A tryptophan on a short helix marks this site on an ADF-H domain-containing protein from Spiruromorpha, with hydrophobic loops and another helix nearby. The starting design was a 67-residue minibinder of two helices. The structures and binding effects described here, however reasonable they look, were computed and not measured.

Target sequence, possibly one domain of the protein: MLIKGLFLPIFDWTVHGAVEMGTLKICAVPADVKDELERFRFSRKRSTNALILKIDPVKQLIVLDRKLENCDPSVISDELPVQQPRYIVISYERVHDDGRLSYPLCLILYSPPGCCPQLRVMYAGSRNNLAKECQLNKNLEIREADELTKELLESKL

Starting binder: DDFENFTPEEKEFAKRLINFRKKFRNFAKKKIEELKKQGGGSEEDLEKLFKELEDIYHPLMRELLAQ

A model of the two together, with the target as the first chain:
Amino acid sequence: MLIKGLFLPIFDWTVHGAVEMGTLKICAVPADVKDELERFRFSRKRSTNALILKIDPVKQLIVLDRKLENCDPSVISDELPVQQPRYIVISYERVHDDGRLSYPLCLILYSPPGCCPQLRVMYAGSRNNLAKECQLNKNLEIREADELTKELLESKL
Amino acid sequence: DDFENFTPEEKEFAKRLINFRKKFRNFAKKKIEELKKQGGGSEEDLEKLFKELEDIYHPLMRELLAQ
Repeated sequence: MLIKGLFLPIFDWTVHGAVEMGTLKICAVPADVKDELERFRFSRKRSTNALILKIDPVKQLIVLDRKLENCDPSVISDELPVQQPRYIVISYERVHDDGRLSYPLCLILYSPPGCCPQLRVMYAGSRNNLAKECQLNKNLEIREADELTKELLESKL
Repeated sequence: DDFENFTPEEKEFAKRLINFRKKFRNFAKKKIEELKKQGGGSEEDLEKLFKELEDIYHPLMRELLAQ
């Protein structure tokens, strides 16, 4: 029983069961964000691109904050709020030593030390479900926005 | 790794959040059953009920987040 345009966490909880300790799923990924993630994964754009996602803590929904195209990691870093967490889904244009291009996908949790405990719990508790929805094997955590660099990405991807 | 790395304050909030959501889910199920017993349950009736449930949920969740 799905009712379009209504508050999704109540429906998700009633249909998909309770959140359990150890396999925490706190925030839902709504259908419009799932569609955006799918379009992002299958994009054929030959550039570095990113989606910045945030949590609406009252609704317990993951929502799109910003879409960045043809961006340097420093541009993404500059868009991060100083003391609020964010998710970053990045398709990073990597130039290998032999000139070959690849576009590895990564989920990054930006979890600054000054954010409130409630947000830290919600972002940490929703990361695995979001990684599942992104169909990504690789995810990272950073504590400071300036850790998001070409050097970090090339060492981890 | 997520829950085990939480501070005691973060663990307490997570437990309170889980308990609140369980109670609210049970309340919502009861309201759906009451609607059906009264002869309701059309898509329009359910939309109205879920809107009302959201209006109850939001201030309670704001209180939980503020604590």

## Candidate 1: E54T

E54T, in the binder's second helix, was predicted to be neutral. Glu54 had rested against target Phe7 and hydrogen-bonded to its backbone, whereas threonine touched target Leu8. Binder Arg25 also traded target Thr14 for His16. These exchanges may have balanced out, and the working design stayed as it was.

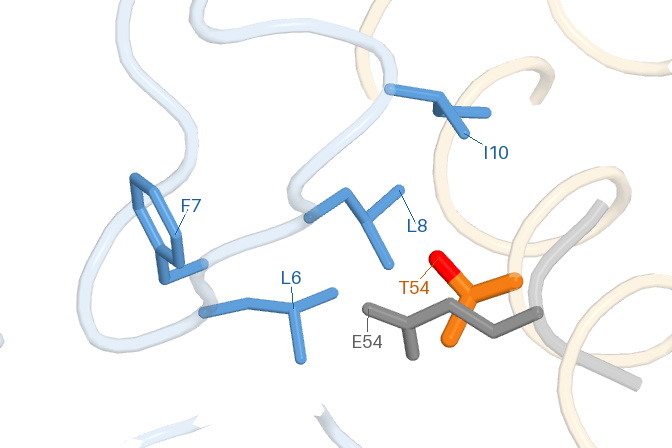
E54T beside target Leu6, Phe7, Leu8 and Ile10, with the old side chain gray, the new one orange and target residues blue. Only one of the repeated predictions is pictured each time, with dashes for its possible hydrogen bonds; the discussion ignores those that don't recur across predictions.

## Candidate 2: L17F

With L17F, in the first helix, predicted affinity rose. Leucine had contacted only target Ile26, while phenylalanine also reached Gln60 and Met122. The pose shifted, costing binder Glu10 its salt bridge to target Arg120 and binder Arg21 its hydrogen bond to target Gln60. The ring's broader coverage plausibly outweighed those losses, and this became the working design.

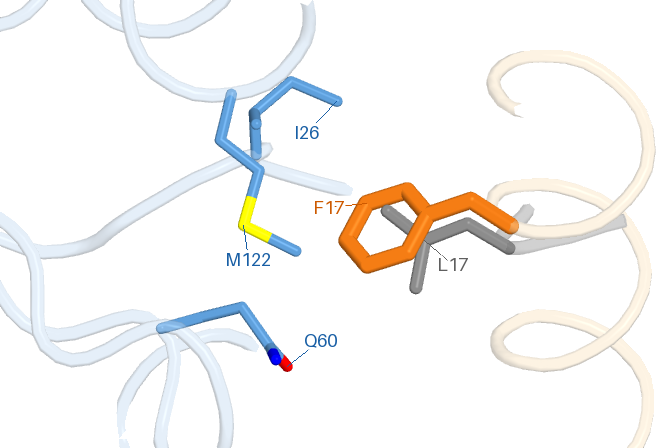
L17F with target Ile26, Gln60 and Met122.

## Candidate 3: L65A

L65A, near the end of the second helix, was predicted to bind far more weakly. Leu65 had lain against target Pro57, Val58 and Gln118, with a backbone hydrogen bond to the last. The alanine candidate could not be placed reliably on the target and was dropped. A methyl group was probably too small to anchor this end of the helix.

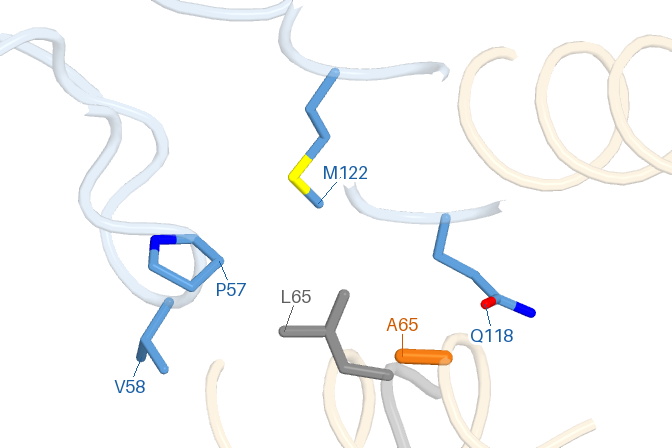
L65A with target Pro57, Val58, Gln118 and Met122.

## Candidate 4: D2P, R21L, D45S and E54A

Together, D2P, R21L, D45S and E54A were predicted to be deleterious. In the opening loop, proline touched target Gly125, giving up aspartate's contact with Ala124 and salt bridge to Arg127. In the first helix, Arg21 had met target Ile10, Phe11 and Ile26 and hydrogen-bonded to the backbone of Lys25 and Ile26; leucine reached only Leu24. In the second, Ala54 lost target Phe7 and merely grazed Leu6, while neither residue at position 45 made a lasting contact. No single substitution could be blamed, and none was kept.

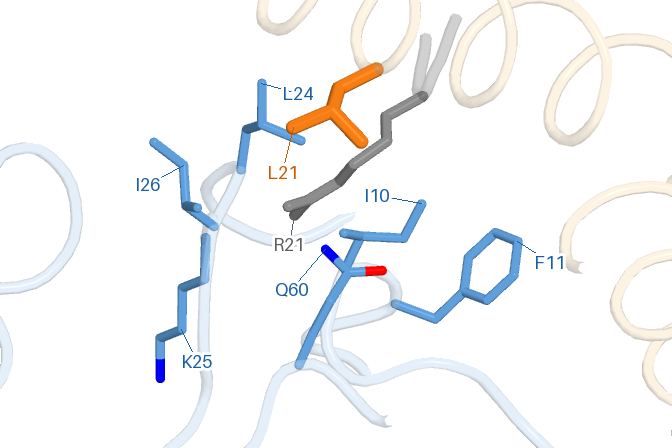
R21L with target Ile10, Phe11, Leu24, Lys25, Ile26 and Gln60.

## Candidate 5: F13M

Predicted affinity fell with F13M, in the first helix. Phe13 had covered Gln118, Val121 and Met122 on a target helix. Methionine exchanged Met122 for Pro117 as the pose moved, and binder Glu10 lost its packing against target Pro117 and Arg120 despite regaining the salt bridge. A flexible chain may have seated the helix less well than a flat ring, and phenylalanine stayed.

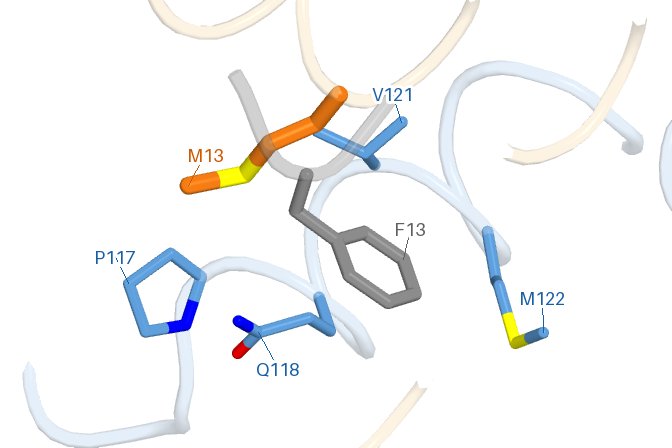
F13M with target Pro117, Gln118, Val121 and Met122.

## Candidate 6: R21F

The R21F candidate was predicted to bind more weakly. Phenylalanine lay against target Trp13, Leu24 and Gln60, but could not replace arginine's hydrogen bonds to the target backbone. The pose changed, and binder Leu46 came off target Ile3. The result suggested that this position, despite its hydrophobic neighbors, benefited from a polar group, and the substitution was discarded.

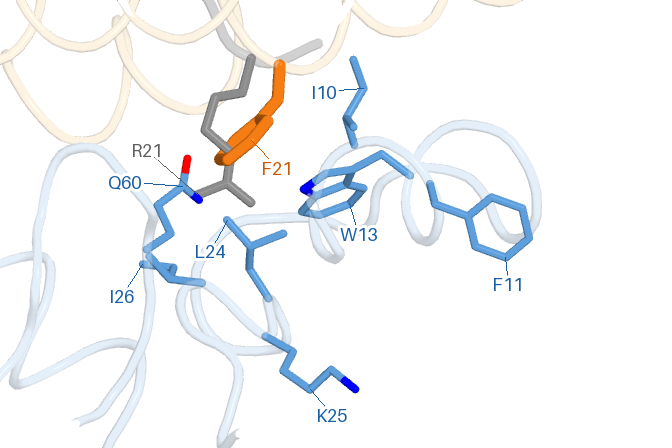
R21F with target Ile10, Phe11, Trp13, Leu24, Ile26 and Gln60.

## Candidate 7: F13Y

F13Y was predicted to be strongly deleterious. Like methionine, tyrosine contacted target Pro117, Gln118 and Val121 but left Met122, and in the shifted pose binder Phe17 lost target Gln60. The added hydroxyl may have been hard to accommodate against this largely nonpolar surface, although the contacts did not explain why the fall was so large. Phe13 was retained.

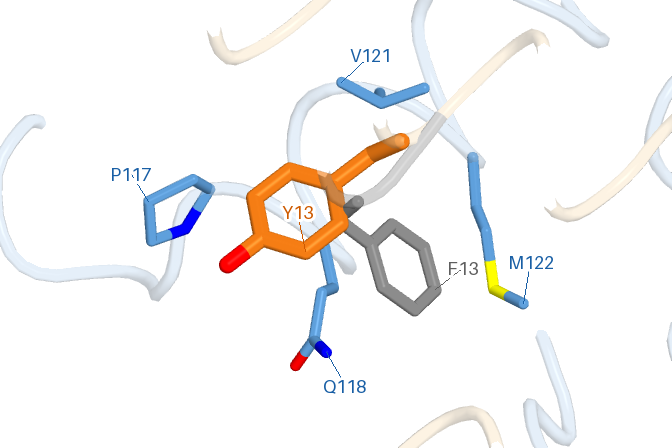
F13Y with target Pro117, Gln118, Val121 and Met122.

## Candidate 8: R21N

R21N was predicted to bind more tightly. Asparagine gave up arginine's backbone hydrogen bonds and its contacts with target Phe11 and Ile26, but stayed against Ile10 and hydrogen-bonded to Gln60. Binder Tyr57 gained packing and a hydrogen bond at the backbone of target Val58. A compact amide plausibly suited the target glutamine and let the helices settle, even though binder Phe13 lost target Met122. This became the working design.

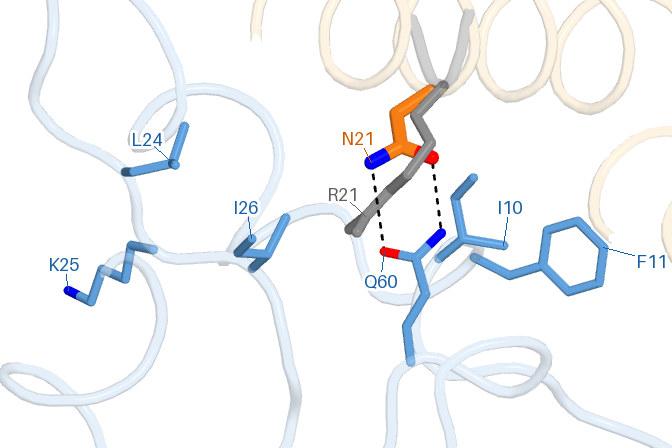
R21N with target Ile10, Phe11, Lys25, Ile26 and Gln60.

## Candidate 9: Y57K

Y57K, in the second helix, left predicted affinity about unchanged. Tyrosine had touched target Leu8, Ile10 and Val58 and hydrogen-bonded to Gln60 and the Val58 backbone. Lysine preserved only the bond to Gln60. As the pose adjusted, binder Ala14, His58 and Met61 picked up target Val121, Lys59 and Gln60, respectively, perhaps compensating. The working design kept its tyrosine.

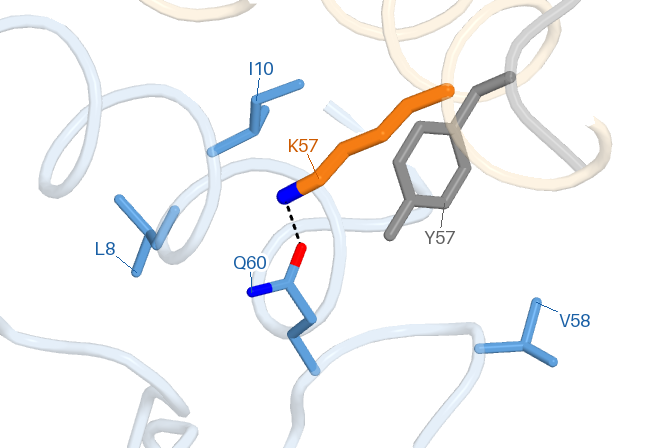
Y57K with target Leu8, Ile10, Val58 and Gln60.

## Candidate 10: H58Q

At the neighboring position, H58Q lowered predicted affinity. Glutamine kept histidine's contact with target Val58 and added Leu8. However, binder Asn21 lost its hydrogen bond to target Gln60, and binder Tyr57 let go of target Val58. These were the interactions that had arrived with R21N, so the cost was probably indirect. His58 remained.

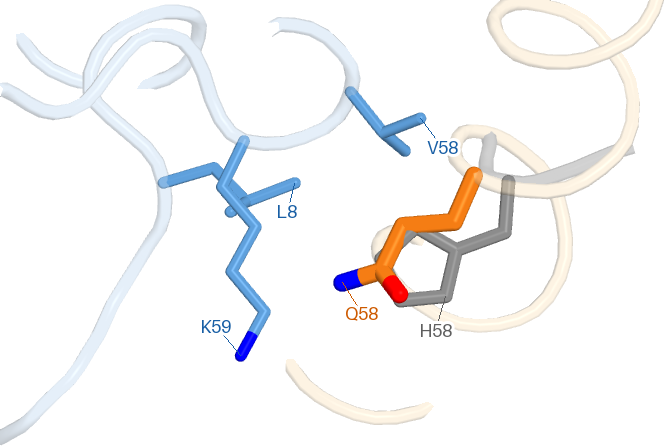
H58Q with target Leu8, Val58 and Lys59.

## Candidate 11: D2P, F17L, F50L and E54T

The combination of D2P, F17L, F50L and E54T was predicted to be beneficial. Pro2 touched target Leu24 in place of aspartate's partners, Ala124 and Arg127, and the adjacent binder Phe3 settled onto target Leu24, Val121 and Ala124. Proline may have stiffened the loop, since Phe3 had also engaged in candidate 4. Leu17, the original residue, held target Ile26 and Met122 but not Gln60.

In the second helix, Leu50 met target Ile3 and Phe11 where phenylalanine had met Phe7, and Thr54 kept Leu8 while losing Leu6. The new hydrophobic packing could account for the gain, but no substitution could be credited alone. All four entered the working design.

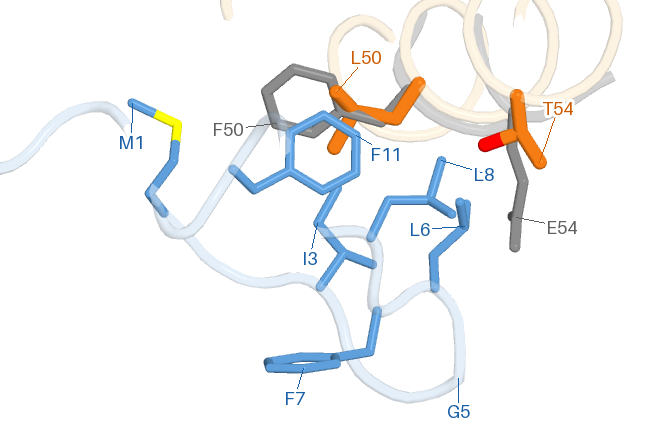
F50L and E54T with target Ile3, Leu6, Phe7, Leu8 and Phe11.

## Candidate 12: R62Q

R62Q, late in the second helix, was predicted to be neutral. Arginine and glutamine both leaned on target Val58, and nothing else changed. The contact apparently depended on the side chain's aliphatic stem and not its charge. The substitution was not adopted.

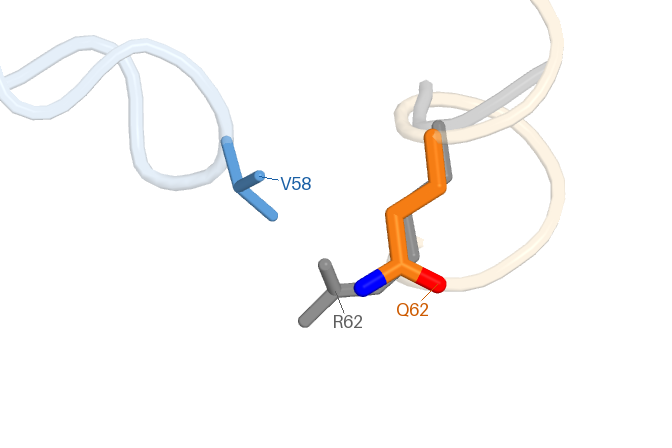
R62Q with target Val58.

## Candidate 13: R25F, L50I, K51I and L65W

With R25F, L50I, K51I and L65W, predicted affinity fell. In the first helix, Phe25 lay against target Trp13 and Thr14, where arginine had only brushed Trp13. Ile50 and Ile51 kept their predecessors' partners: target Ile3 and Phe11, and Leu6, respectively. Trp65 retained target Pro57, left Val58 and spread over Cys116, Gln118, Leu119 and Met122, while binder Thr54 lost target Leu8. The mostly richer contacts did not explain the decline or identify its source, and the set was dropped.

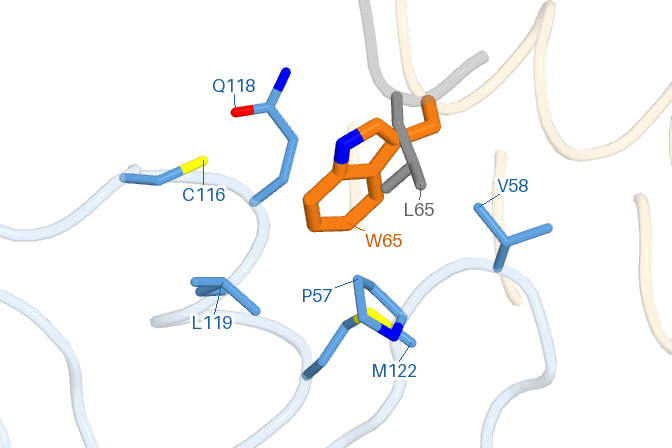
L65W with target Pro57, Val58, Cys116, Gln118, Leu119 and Met122.

## Candidate 14: L46M

Predicted binding was essentially the same with L46M, early in the second helix. Leucine had rested on target Ile3, which methionine scarcely reached. This peripheral contact seemed to contribute little, and Leu46 stayed.

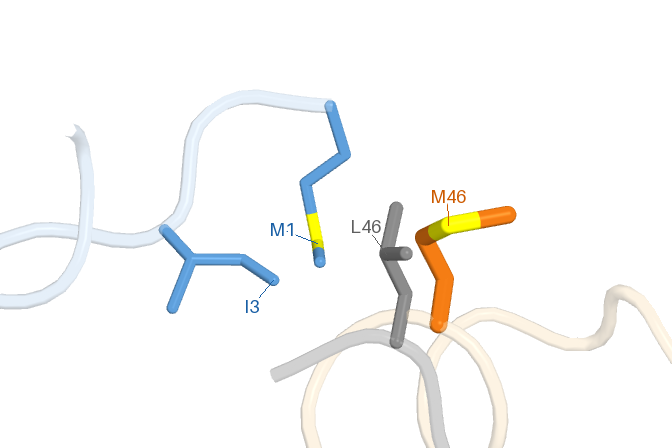
L46M with target Met1 and Ile3.

## Candidate 15: F6L, N21K, K29Q and Q38S

F6L, N21K, K29Q and Q38S were jointly predicted to be neutral. In the opening loop, Leu6 kept target Arg120 and Val121 but lost Ala124. Lys21 preserved the hydrogen bond to target Gln60, added one to the Ile26 backbone, and exchanged asparagine's contact in this design, Trp13, for Leu24 and Ile26. Farther along the first helix, Gln29 just skimmed target Met21 and position 38 remained unengaged. Gains and losses may have cancelled, and the working design stood.

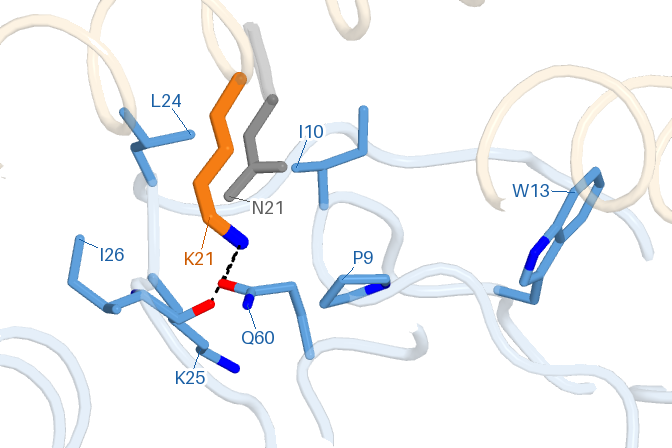
N21K with target Trp13, Leu24, Ile26 and Gln60.

## Candidate 16: F6Y, E10M, N21G and R62D

The candidate carrying F6Y, E10M, N21G and R62D was predicted to bind far more weakly, and no dependable pose emerged. Binder Phe6 and Glu10 had both lain against target Arg120 and Val121, with Glu10 forming a salt bridge. Methionine could not make that bridge, and glycine could not supply Asn21's hydrogen bond to target Gln60. Tyrosine and aspartate also brought a hydroxyl and a negative charge to packing positions. Any of these might have contributed, and none was kept.

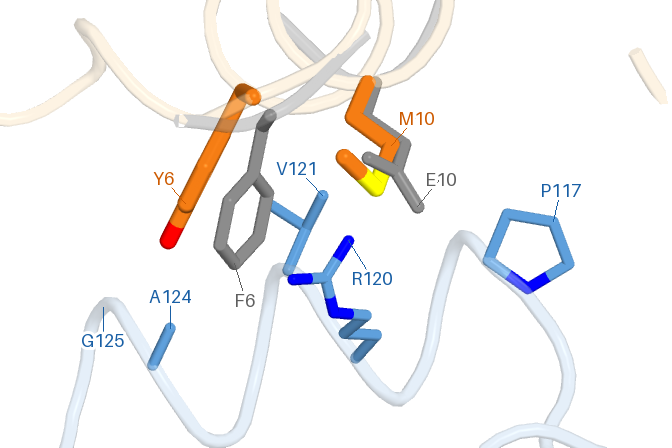
F6Y and E10M, laid onto the earlier design's pose, with target Pro117, Arg120, Val121, Ala124 and Gly125.

## What the target asked of a binder

The best design was candidate 11, which differed from the start by D2P, R21N, F50L and E54T. It was predicted to bind far more tightly than the start, with a confidently modelled interface.

Final binder: DPFENFTPEEKEFAKRLINFNKKFRNFAKKKIEELKKQGGGSEEDLEKLLKELTDIYHPLMRELLAQ

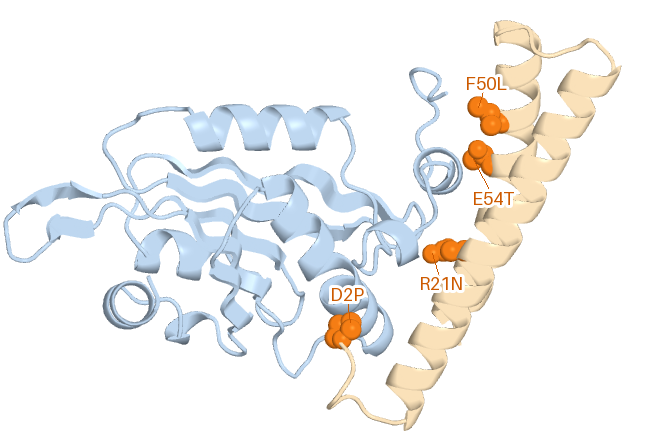
The final complex, with the target pale blue, the binder pale orange and side chains that differ from the start as orange spheres.

The predictions favored hydrophobic coverage of the target helix around Val121, supplied by binder Phe3, Phe6 and especially Phe13, with proline at position 2 in the best combination. Binder Glu10 paired with target Arg120, though regaining that salt bridge never ensured an improvement. Position 17 took leucine or phenylalanine against target Ile26 and Met122, depending on context.

At the center, they favored side chains able to hydrogen-bond to target Gln60, notably binder Asn21 and Tyr57, with His58 alongside. Binder Leu65 appeared to anchor one end of the second helix on target Pro57 and Val58, while Leu50 and Thr54 covered target Ile3, Phe11 and Leu8. Positions 46 and 62 tolerated conservative changes.

The substitutions to avoid, by these predictions, were alanine at 65, tyrosine or methionine at 13, phenylalanine at 21 and glutamine at 58. Extra bulk and extra contacts did not reliably raise predicted affinity.